# Tuning a nanobody against the RimO TRAM domain

The target is the TRAM domain of the ribosomal protein uS12 methylthiotransferase RimO from Hydrogenovibrio crunogenus.

Target sequence: QAKIGKTIQVLVDEVDEEGAIARSKADAPEIDGMVFIPEGHHLNPGDFVEVEVFAADEYDLWATPVG

Starting nanobody, numbered sequentially along the chain: QVQLVESGGGLVQAGDSLRLSCAASGRISIGLRIAWFRQAPGKEREFVAAILWSVGRTYYADSVRGRFTISKDNAKNTVNLRMNSLKSEDTAIYYCAAGSAFYAPNYSDPDEYKYWGQGTQVTVSS

Modelled complex:
Amino acid sequence: QAKIGKTIQVLVDEVDEEGAIARSKADAPEIDGMVFIPEGHHLNPGDFVEVEVFAADEYDLWATPVG
Amino acid sequence: QVQLVESGGGLVQAGDSLRLSCAASGRISIGLRIAWFRQAPGKEREFVAAILWSVGRTYYADSVRGRFTISKDNAKNTVNLRMNSLKSEDTAIYYCAAGSAFYAPNYSDPDEYKYWGQGTQVTVSS
């Protein structure tokens, strides 16, 4: 997948004990799916965070917060 | 934990339709993904369809795309599999399964689903 290894900025939509679900910023419209952030439970809805993509399927991305 | 109970299986003729239901109870996380798998005698468990609960995104095996529709009912906490144009090769035990999308990017791998129902038999006669 071309997106694996890329760093993107996402807006956090929802958080629970397993992680966070986010969307990419509007300036990346070709990324129309969700971004799953495992162990992102420390994040807050409405946060803009920078994440690195480590997995993808035909719809969604999986990522981890950068630093 | 999540508990799953399947229903709706039975004996039908080729070309018929059938609807399976999976009642989910317990804790529903934002990463919950519910899938249907099936297993015919002598074969490995095969992915059929899945739905990501929070956003409603659906996934289908190529063998059922266009014939089967997975959906959810938030009011009843159920996931339904509407099976149209049934064929004899659709004969199998159908299992409902639940897993977390956070730790399981591969929606078609049965090893990525932690909770399973008991199964319901679907038999399609020619």

All structures and changes in binding described here are predicted, not measured.

## 1. I30K/R57T

The binder's Ile30, in CDR1, lies against target Glu14, Val15, Asp16 and Ile21, while Arg57, in CDR2, forms a salt bridge with target Asp60. With I30K/R57T, the binder is predicted to bind less avidly. No reliable pose emerges, so lost nonpolar packing and charge pairing are only possible causes. The starting design remains the baseline.

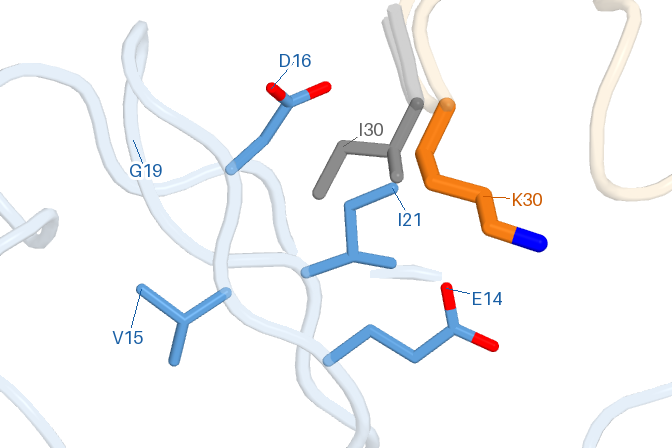
I30K beside target Glu14, Val15, Asp16 and Ile21, with the old side chain gray, the new one orange and target residues blue. In every panel, a dashed line is a polar contact in that particular model; the text goes by what most predictions agree on, which may be fewer bonds.

## 2. R33L/L52N/Y59E

The binder's Arg33 grazes target Trp62, Leu52 rests on target Phe36, and Tyr59 meets the target's own Tyr59. This variant shows essentially unchanged predicted binding and is not kept. Leu33 and Glu59 make no lasting contact, and Asn52 only brushes Phe36. New packing, of binder Val55 on Phe36 and binder Ala104 on Trp62, may compensate.

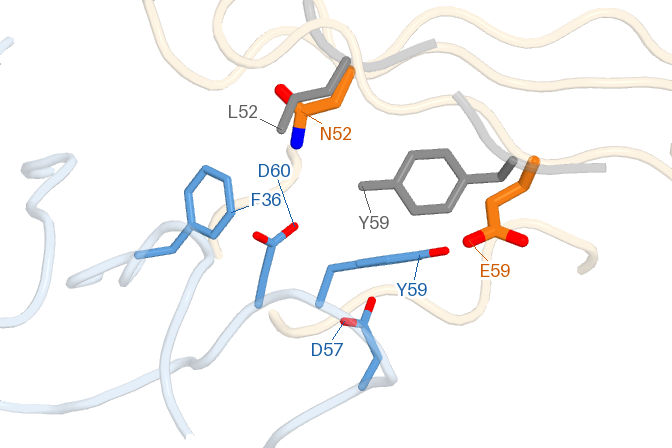
Y59E/L52N with target Phe36, Tyr59 and Asp60.

## 3. P105Y/Y107L

In CDR3, Pro105 sits against target Ala55 and Trp62, and Tyr107 hydrogen-bonds to target Glu58. Carrying P105Y/Y107L, the modelled complex appears more stable, and this variant becomes the baseline. Tyr105 keeps proline's partners and adds target Phe54, while Leu107 settles against target Tyr59. The larger ring plausibly covers more nonpolar surface, though either substitution could supply the gain.

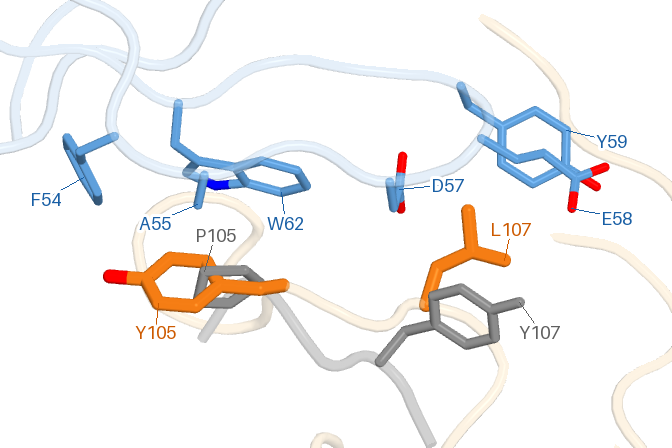
P105Y/Y107L with target Phe54, Ala55, Glu58, Tyr59 and Trp62.

## 4. R57F/F102W

Binder Arg57 pairs with target Asp60, and Phe102 in CDR3 nestles between two target segments, Glu18 to Ile21 and Phe36 to Pro38. With R57F/F102W in place, the binder is expected to bind worse, so the baseline stands. Trp102 keeps most of those neighbours and hydrogen-bonds to Glu18, while Phe57 lies on target Gly33 and Met34. The lost salt bridge or the bulkier indole may be responsible.

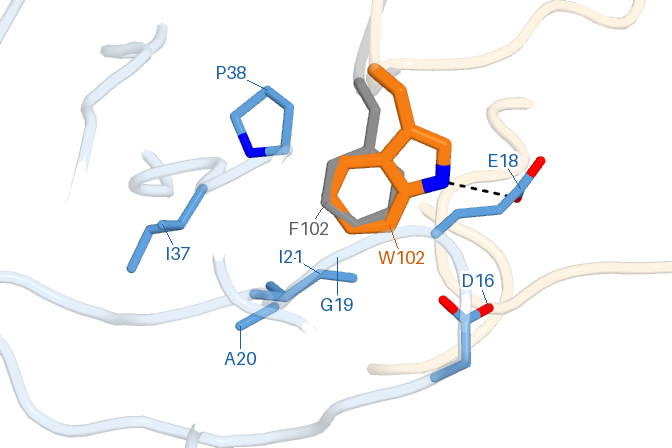
F102W with target Glu18, Ile21, Ile37 and Pro38.

## 5. Y103L/Y105L/L107M

Along CDR3, Tyr103 touches target Pro38, Tyr105 covers target Phe54, Ala55 and Trp62, and Leu107 meets target Tyr59. Carrying these substitutions, the binder forms a weaker predicted interaction than the baseline, and they are dropped. Of those contacts, only that between position 105 and Trp62 survives, suggesting that leucine lacks the reach of the rings.

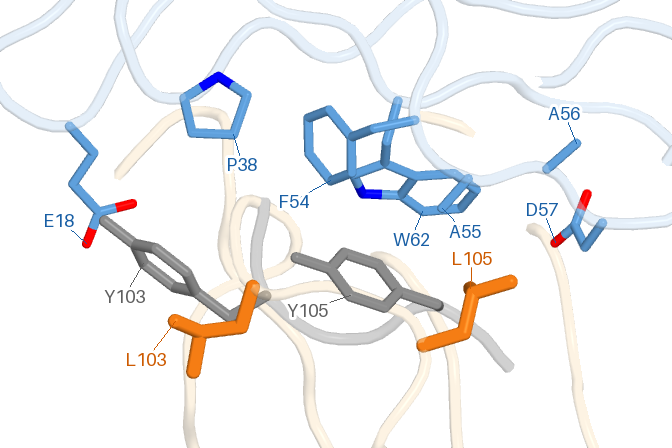
Y105L/Y103L with target Pro38, Phe54, Ala55 and Trp62.

## 6. L52M/F102N/Y105W

Binder Leu52 contacts target Met34 and Phe36, Phe102 fills the site between target Ile21 and Pro38, and Tyr105 covers the target's Trp62 patch. With L52M/F102N/Y105W, the binder is predicted to bind far less avidly, and the baseline is retained. The complex cannot be modelled reliably. Small, polar asparagine is probably a poor replacement for a phenyl ring, but the other substitutions may contribute.

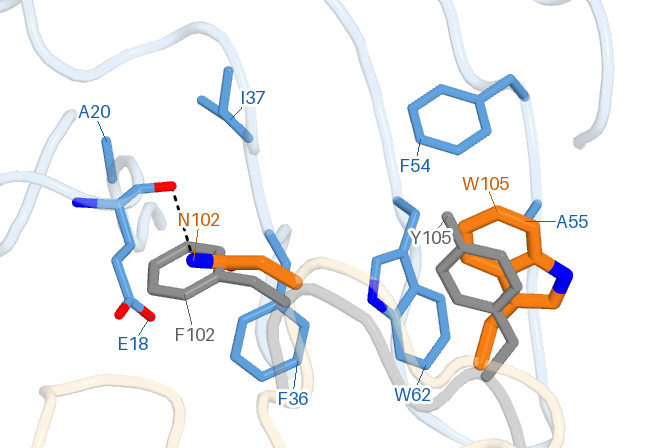
F102N/Y105W with target Ala20, Phe36, Phe54 and Trp62.

## 7. I30N/S100R

Binder Ile30 lies along target Glu14 to Asp16, with a backbone hydrogen bond to the latter, and Ser100 grazes target Glu18. The variant shows greatly reduced predicted binding and is discarded. Its placement is too uncertain to assign contacts. Arginine might seem suited to this acidic surface, but its bulk, or the loss of isoleucine's packing, may outweigh any attraction.

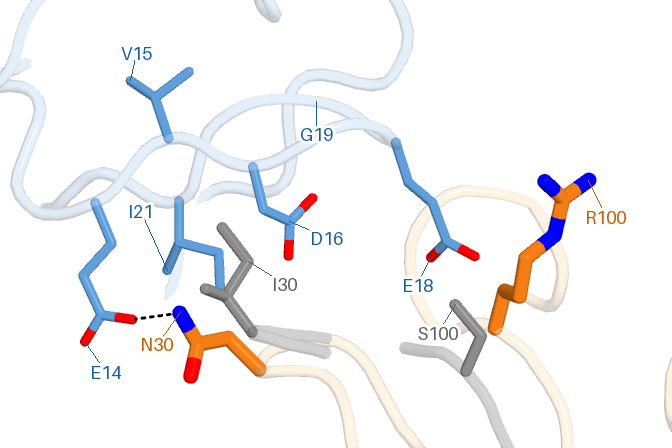
I30N/S100R with target Val15, Asp16, Glu18 and Ile21.

## 8. Y59L/Y103K

Binder Tyr59 leans on target Tyr59 and hydrogen-bonds to target Asp60, while Tyr103 rests on target Pro38. Carrying Y59L/Y103K, the modelled complex appears less stable than the baseline, which stays. Leu59 loses touch with the target, and Lys103 only skims target Glu18. Because variant 2 tolerates losing the tyrosine at 59, the missing ring against Pro38 is a tentative explanation.

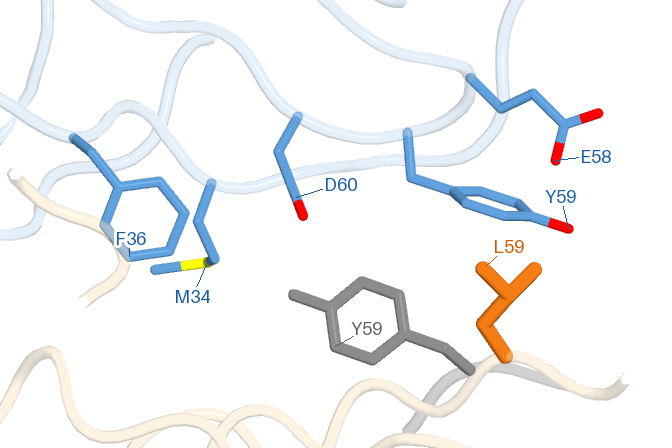
Y59L with target Met34, Tyr59 and Asp60.

## 9. S29G/Y105F

Binder Ser29 hydrogen-bonds to target Glu18, and Tyr105 spans target Phe54, Ala55 and Trp62. Carrying S29G/Y105F, the binder forms a predicted interaction that roughly matches the baseline's, and the pair is not adopted. Gly29 just brushes target Asp16, while Phe105 retains Phe54 and Trp62. Neither hydroxyl seems essential, which suggests that the ring does most of the work at 105.

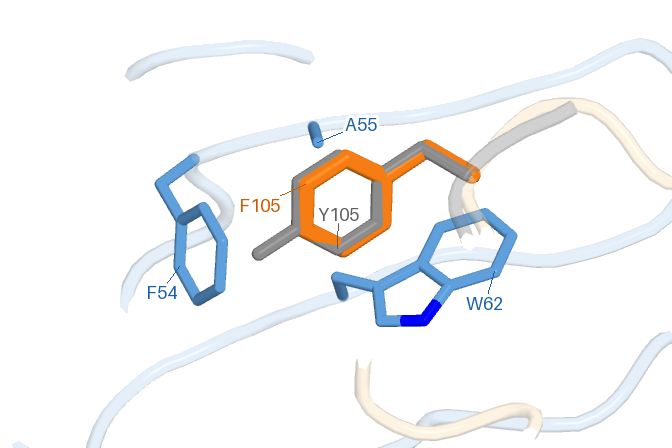
Y105F with target Phe54, Ala55 and Trp62.

## 10. R57K/Y105D/L107F

Binder Arg57 pairs with target Asp60, Tyr105 reaches target Phe54, and Leu107 touches target Tyr59. With all three substitutions in place, the binder is expected to bind worse, leaving the baseline unchanged. Lys57 meets target Tyr59 without forming the salt bridge, and Asp105 loses Phe54 while bringing charge to a nonpolar patch. Phe107 spreads across target Asp57 to Tyr59, apparently without making up the difference.

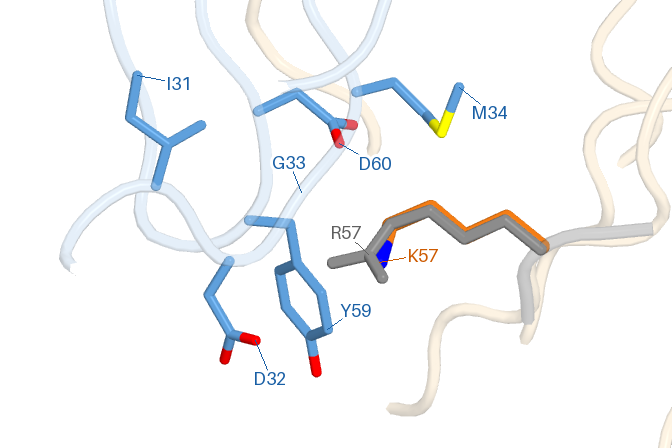
R57K with target Met34, Tyr59 and Asp60.

## 11. S29G/L52I/G99V

Binder Ser29 hydrogen-bonds to target Glu18, Leu52 touches target Met34 and Phe36, and Gly99 in CDR3 has no persistent target partner. With S29G/L52I/G99V, the binder is predicted to bind more avidly, making this the new baseline.

Gly29 gives up the hydrogen bond, Ile52 keeps only Phe36, and Val99 stays out of steady contact, although binder Arg27 regains a salt bridge to target Glu17 present in the starting design. These contacts do not readily explain the gain. The beta-branched side chains may help shape the loops.

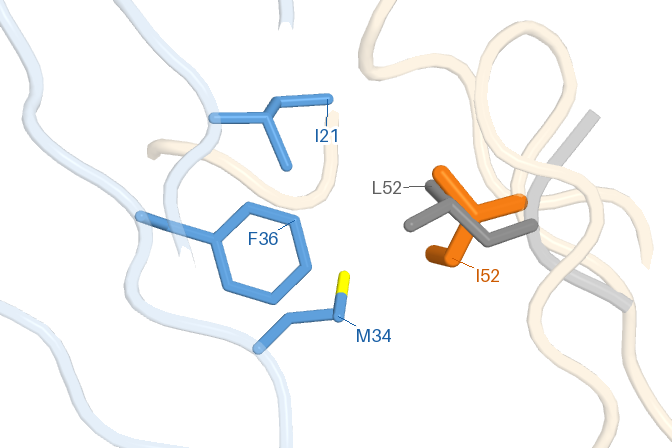
L52I with target Ile21, Met34 and Phe36.

## 12. R27N/S54G/Y59A

Binder Arg27 pairs with target Glu17, Ser54 skims target Glu14 and Ile21, and Tyr59 engages target Tyr59 and Asp60. The variant shows about the same predicted binding and is not carried forward. Asn27 loses the salt bridge, while Ala59 keeps only target Tyr59. The lost contacts may be dispensable, or offset by new backbone hydrogen bonds from binder Val55 and Leu107 to target Glu14 and Asp57, respectively.

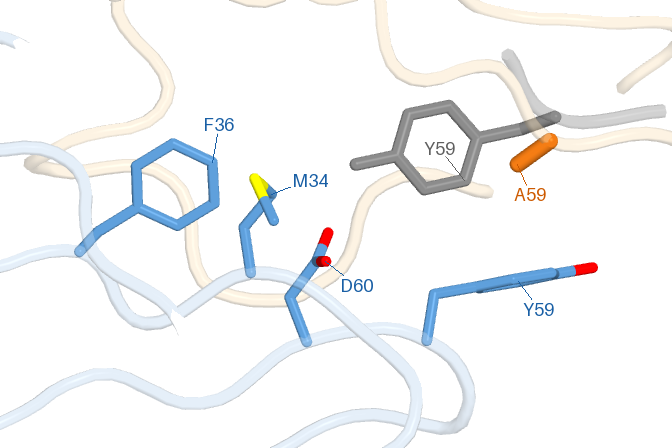
Y59A with target Phe36, Tyr59 and Asp60.

## 13. Y59M/A101S

Binder Tyr59 contacts target Tyr59 and Asp60, while Ala101 sits on target Phe36 and makes a backbone hydrogen bond to target Trp62. Carrying Y59M/A101S, the modelled complex appears far less stable, so the baseline holds. Ser101 preserves alanine's contacts, but binder Met59 and Leu107 both lose target Tyr59. The contacts hardly explain so large a drop. Since other variants tolerate changes at 59, a hydroxyl against Phe36 is a possible cause.

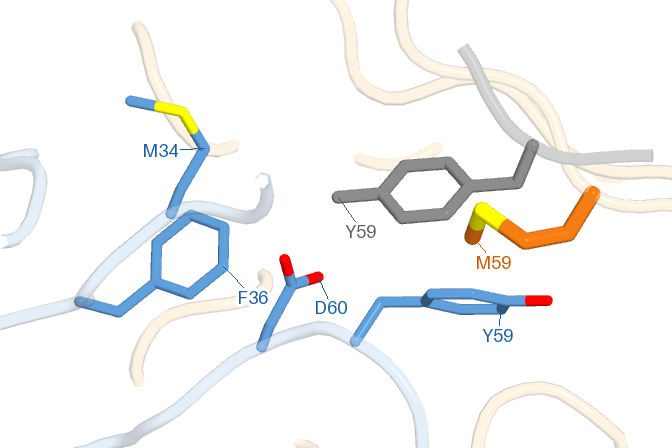
Y59M with target Phe36, Tyr59 and Asp60.

## 14. I52L/F102G/L107I

Binder Ile52 touches target Phe36, Phe102 lodges between target Ile21 and Pro38, and Leu107 meets target Tyr59. With I52L/F102G/L107I in place, the binder is expected to bind much worse, and the variant is set aside. Leu52 and Ile107 keep their partners, whereas Gly102 makes only glancing contacts. The vacated aromatic site is the likeliest cause.

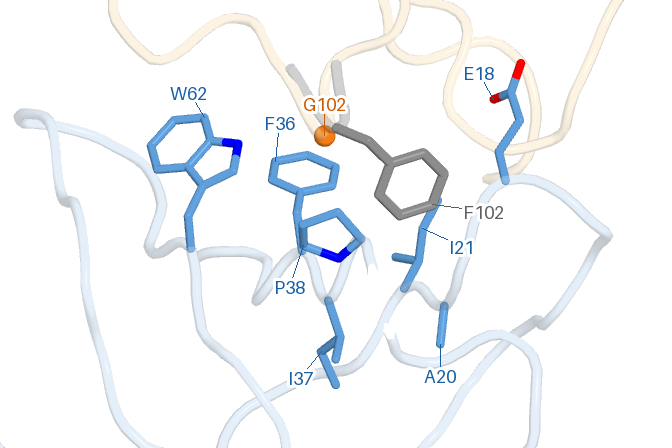
F102G with target Ala20, Ile21, Phe36 and Pro38.

## 15. R27Y/A104N

Binder Arg27 forms a salt bridge with target Glu17, and Ala104 lightly touches target Trp62. Carrying R27Y/A104N, the binder forms a weaker predicted interaction than the baseline, which is kept. Tyr27 merely grazes target Asp16, and Asn104 remains at the edge of Trp62. Binder Arg57 also loses its bridge to target Asp60, so forfeiting both charge pairs may explain the difference from variant 12.

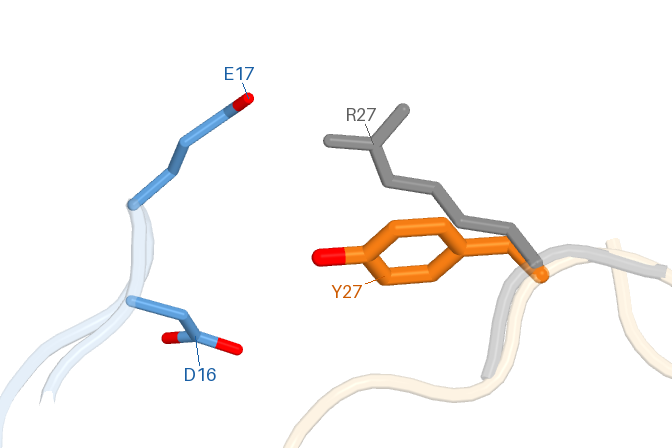
R27Y with target Asp16 and Glu17.

## 16. I52N/F102I/Y105S

Binder Ile52 and Phe102 both contact target Phe36, and Tyr105 covers target Phe54, Ala55 and Trp62. With I52N/F102I/Y105S, the binder is predicted to bind far less avidly, and nothing is carried forward. There is no dependable pose to inspect, but removing two rings and making position 52 polar probably strips away much of the hydrophobic interface.

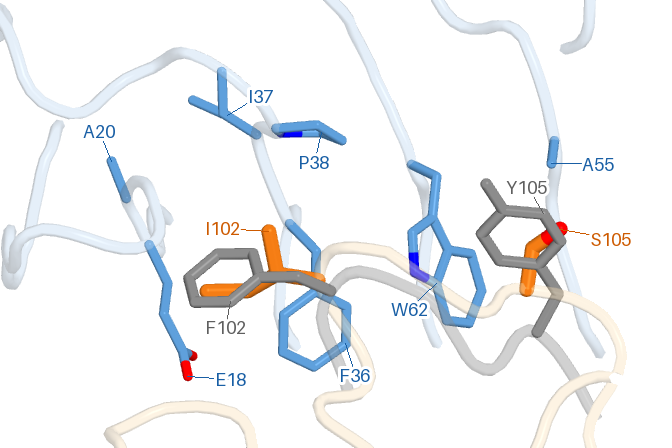
F102I/Y105S with target Phe36, Pro38, Ala55 and Trp62.

## 17. I30Y/I52W/R57F

Binder Ile30 fits against target Glu14 to Asp16 and Ile21, Ile52 rests on target Phe36, and Arg57 pairs with target Asp60. The variant shows sharply reduced predicted binding and does not replace the baseline. No trustworthy arrangement emerges. Large rings may crowd sites that suit isoleucine, and phenylalanine cannot form the salt bridge.

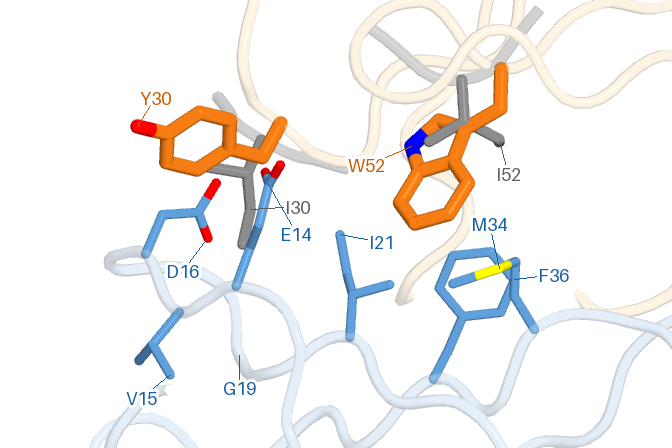
I30Y/I52W with target Val15, Asp16, Ile21 and Phe36.

## The resulting design

The best design is variant 11, which carries S29G/L52I/G99V/P105Y/Y107L. Its predicted binding is far better than that of the starting nanobody, and its interface is modelled with moderate confidence.

Final sequence: QVQLVESGGGLVQAGDSLRLSCAASGRIGIGLRIAWFRQAPGKEREFVAAIIWSVGRTYYADSVRGRFTISKDNAKNTVNLRMNSLKSEDTAIYYCAAVSAFYAYNLSDPDEYKYWGQGTQVTVSS

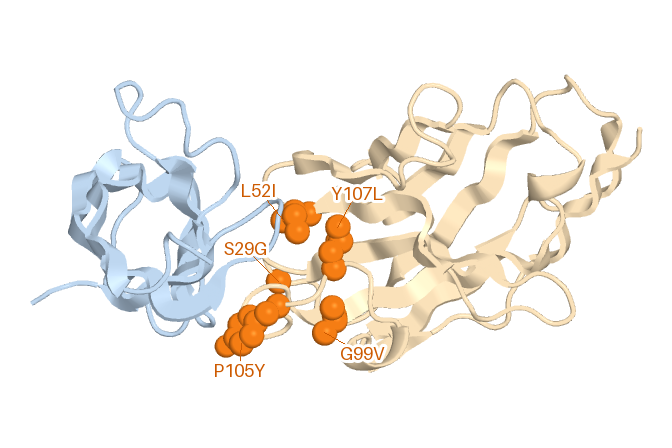
The final complex, with the target pale blue, the binder pale orange and side chains that differ from the start as orange spheres.

## What this target wants from a binder

Every variant combines substitutions, so preferences at single positions are inferences. The predictions favor a hydrophobic CDR3 laid across the target's strands. Phe102 makes the broadest contacts, and every variant replacing it fares worse, whether with tryptophan, isoleucine, asparagine or glycine. Around it, they favor small, nonpolar Ala101 on target Phe36, Tyr103 on target Pro38, and tyrosine or phenylalanine at 105 over target Phe54 and Trp62, accompanied by Leu107 on target Tyr59.

Outside CDR3, they favor Ile30 against target Val15 and Ile21, a medium-sized side chain such as Ile52 beside target Phe36, and Arg57 paired with target Asp60. Binder positions 27, 29, 54 and 59 appear more forgiving, as each accepts a smaller residue in some combination.

The predictions argue against emptying the Phe102 site, putting polar or charged side chains on the nonpolar patches, installing bulky rings at 30 and 52 together, and giving up the Arg57 salt bridge.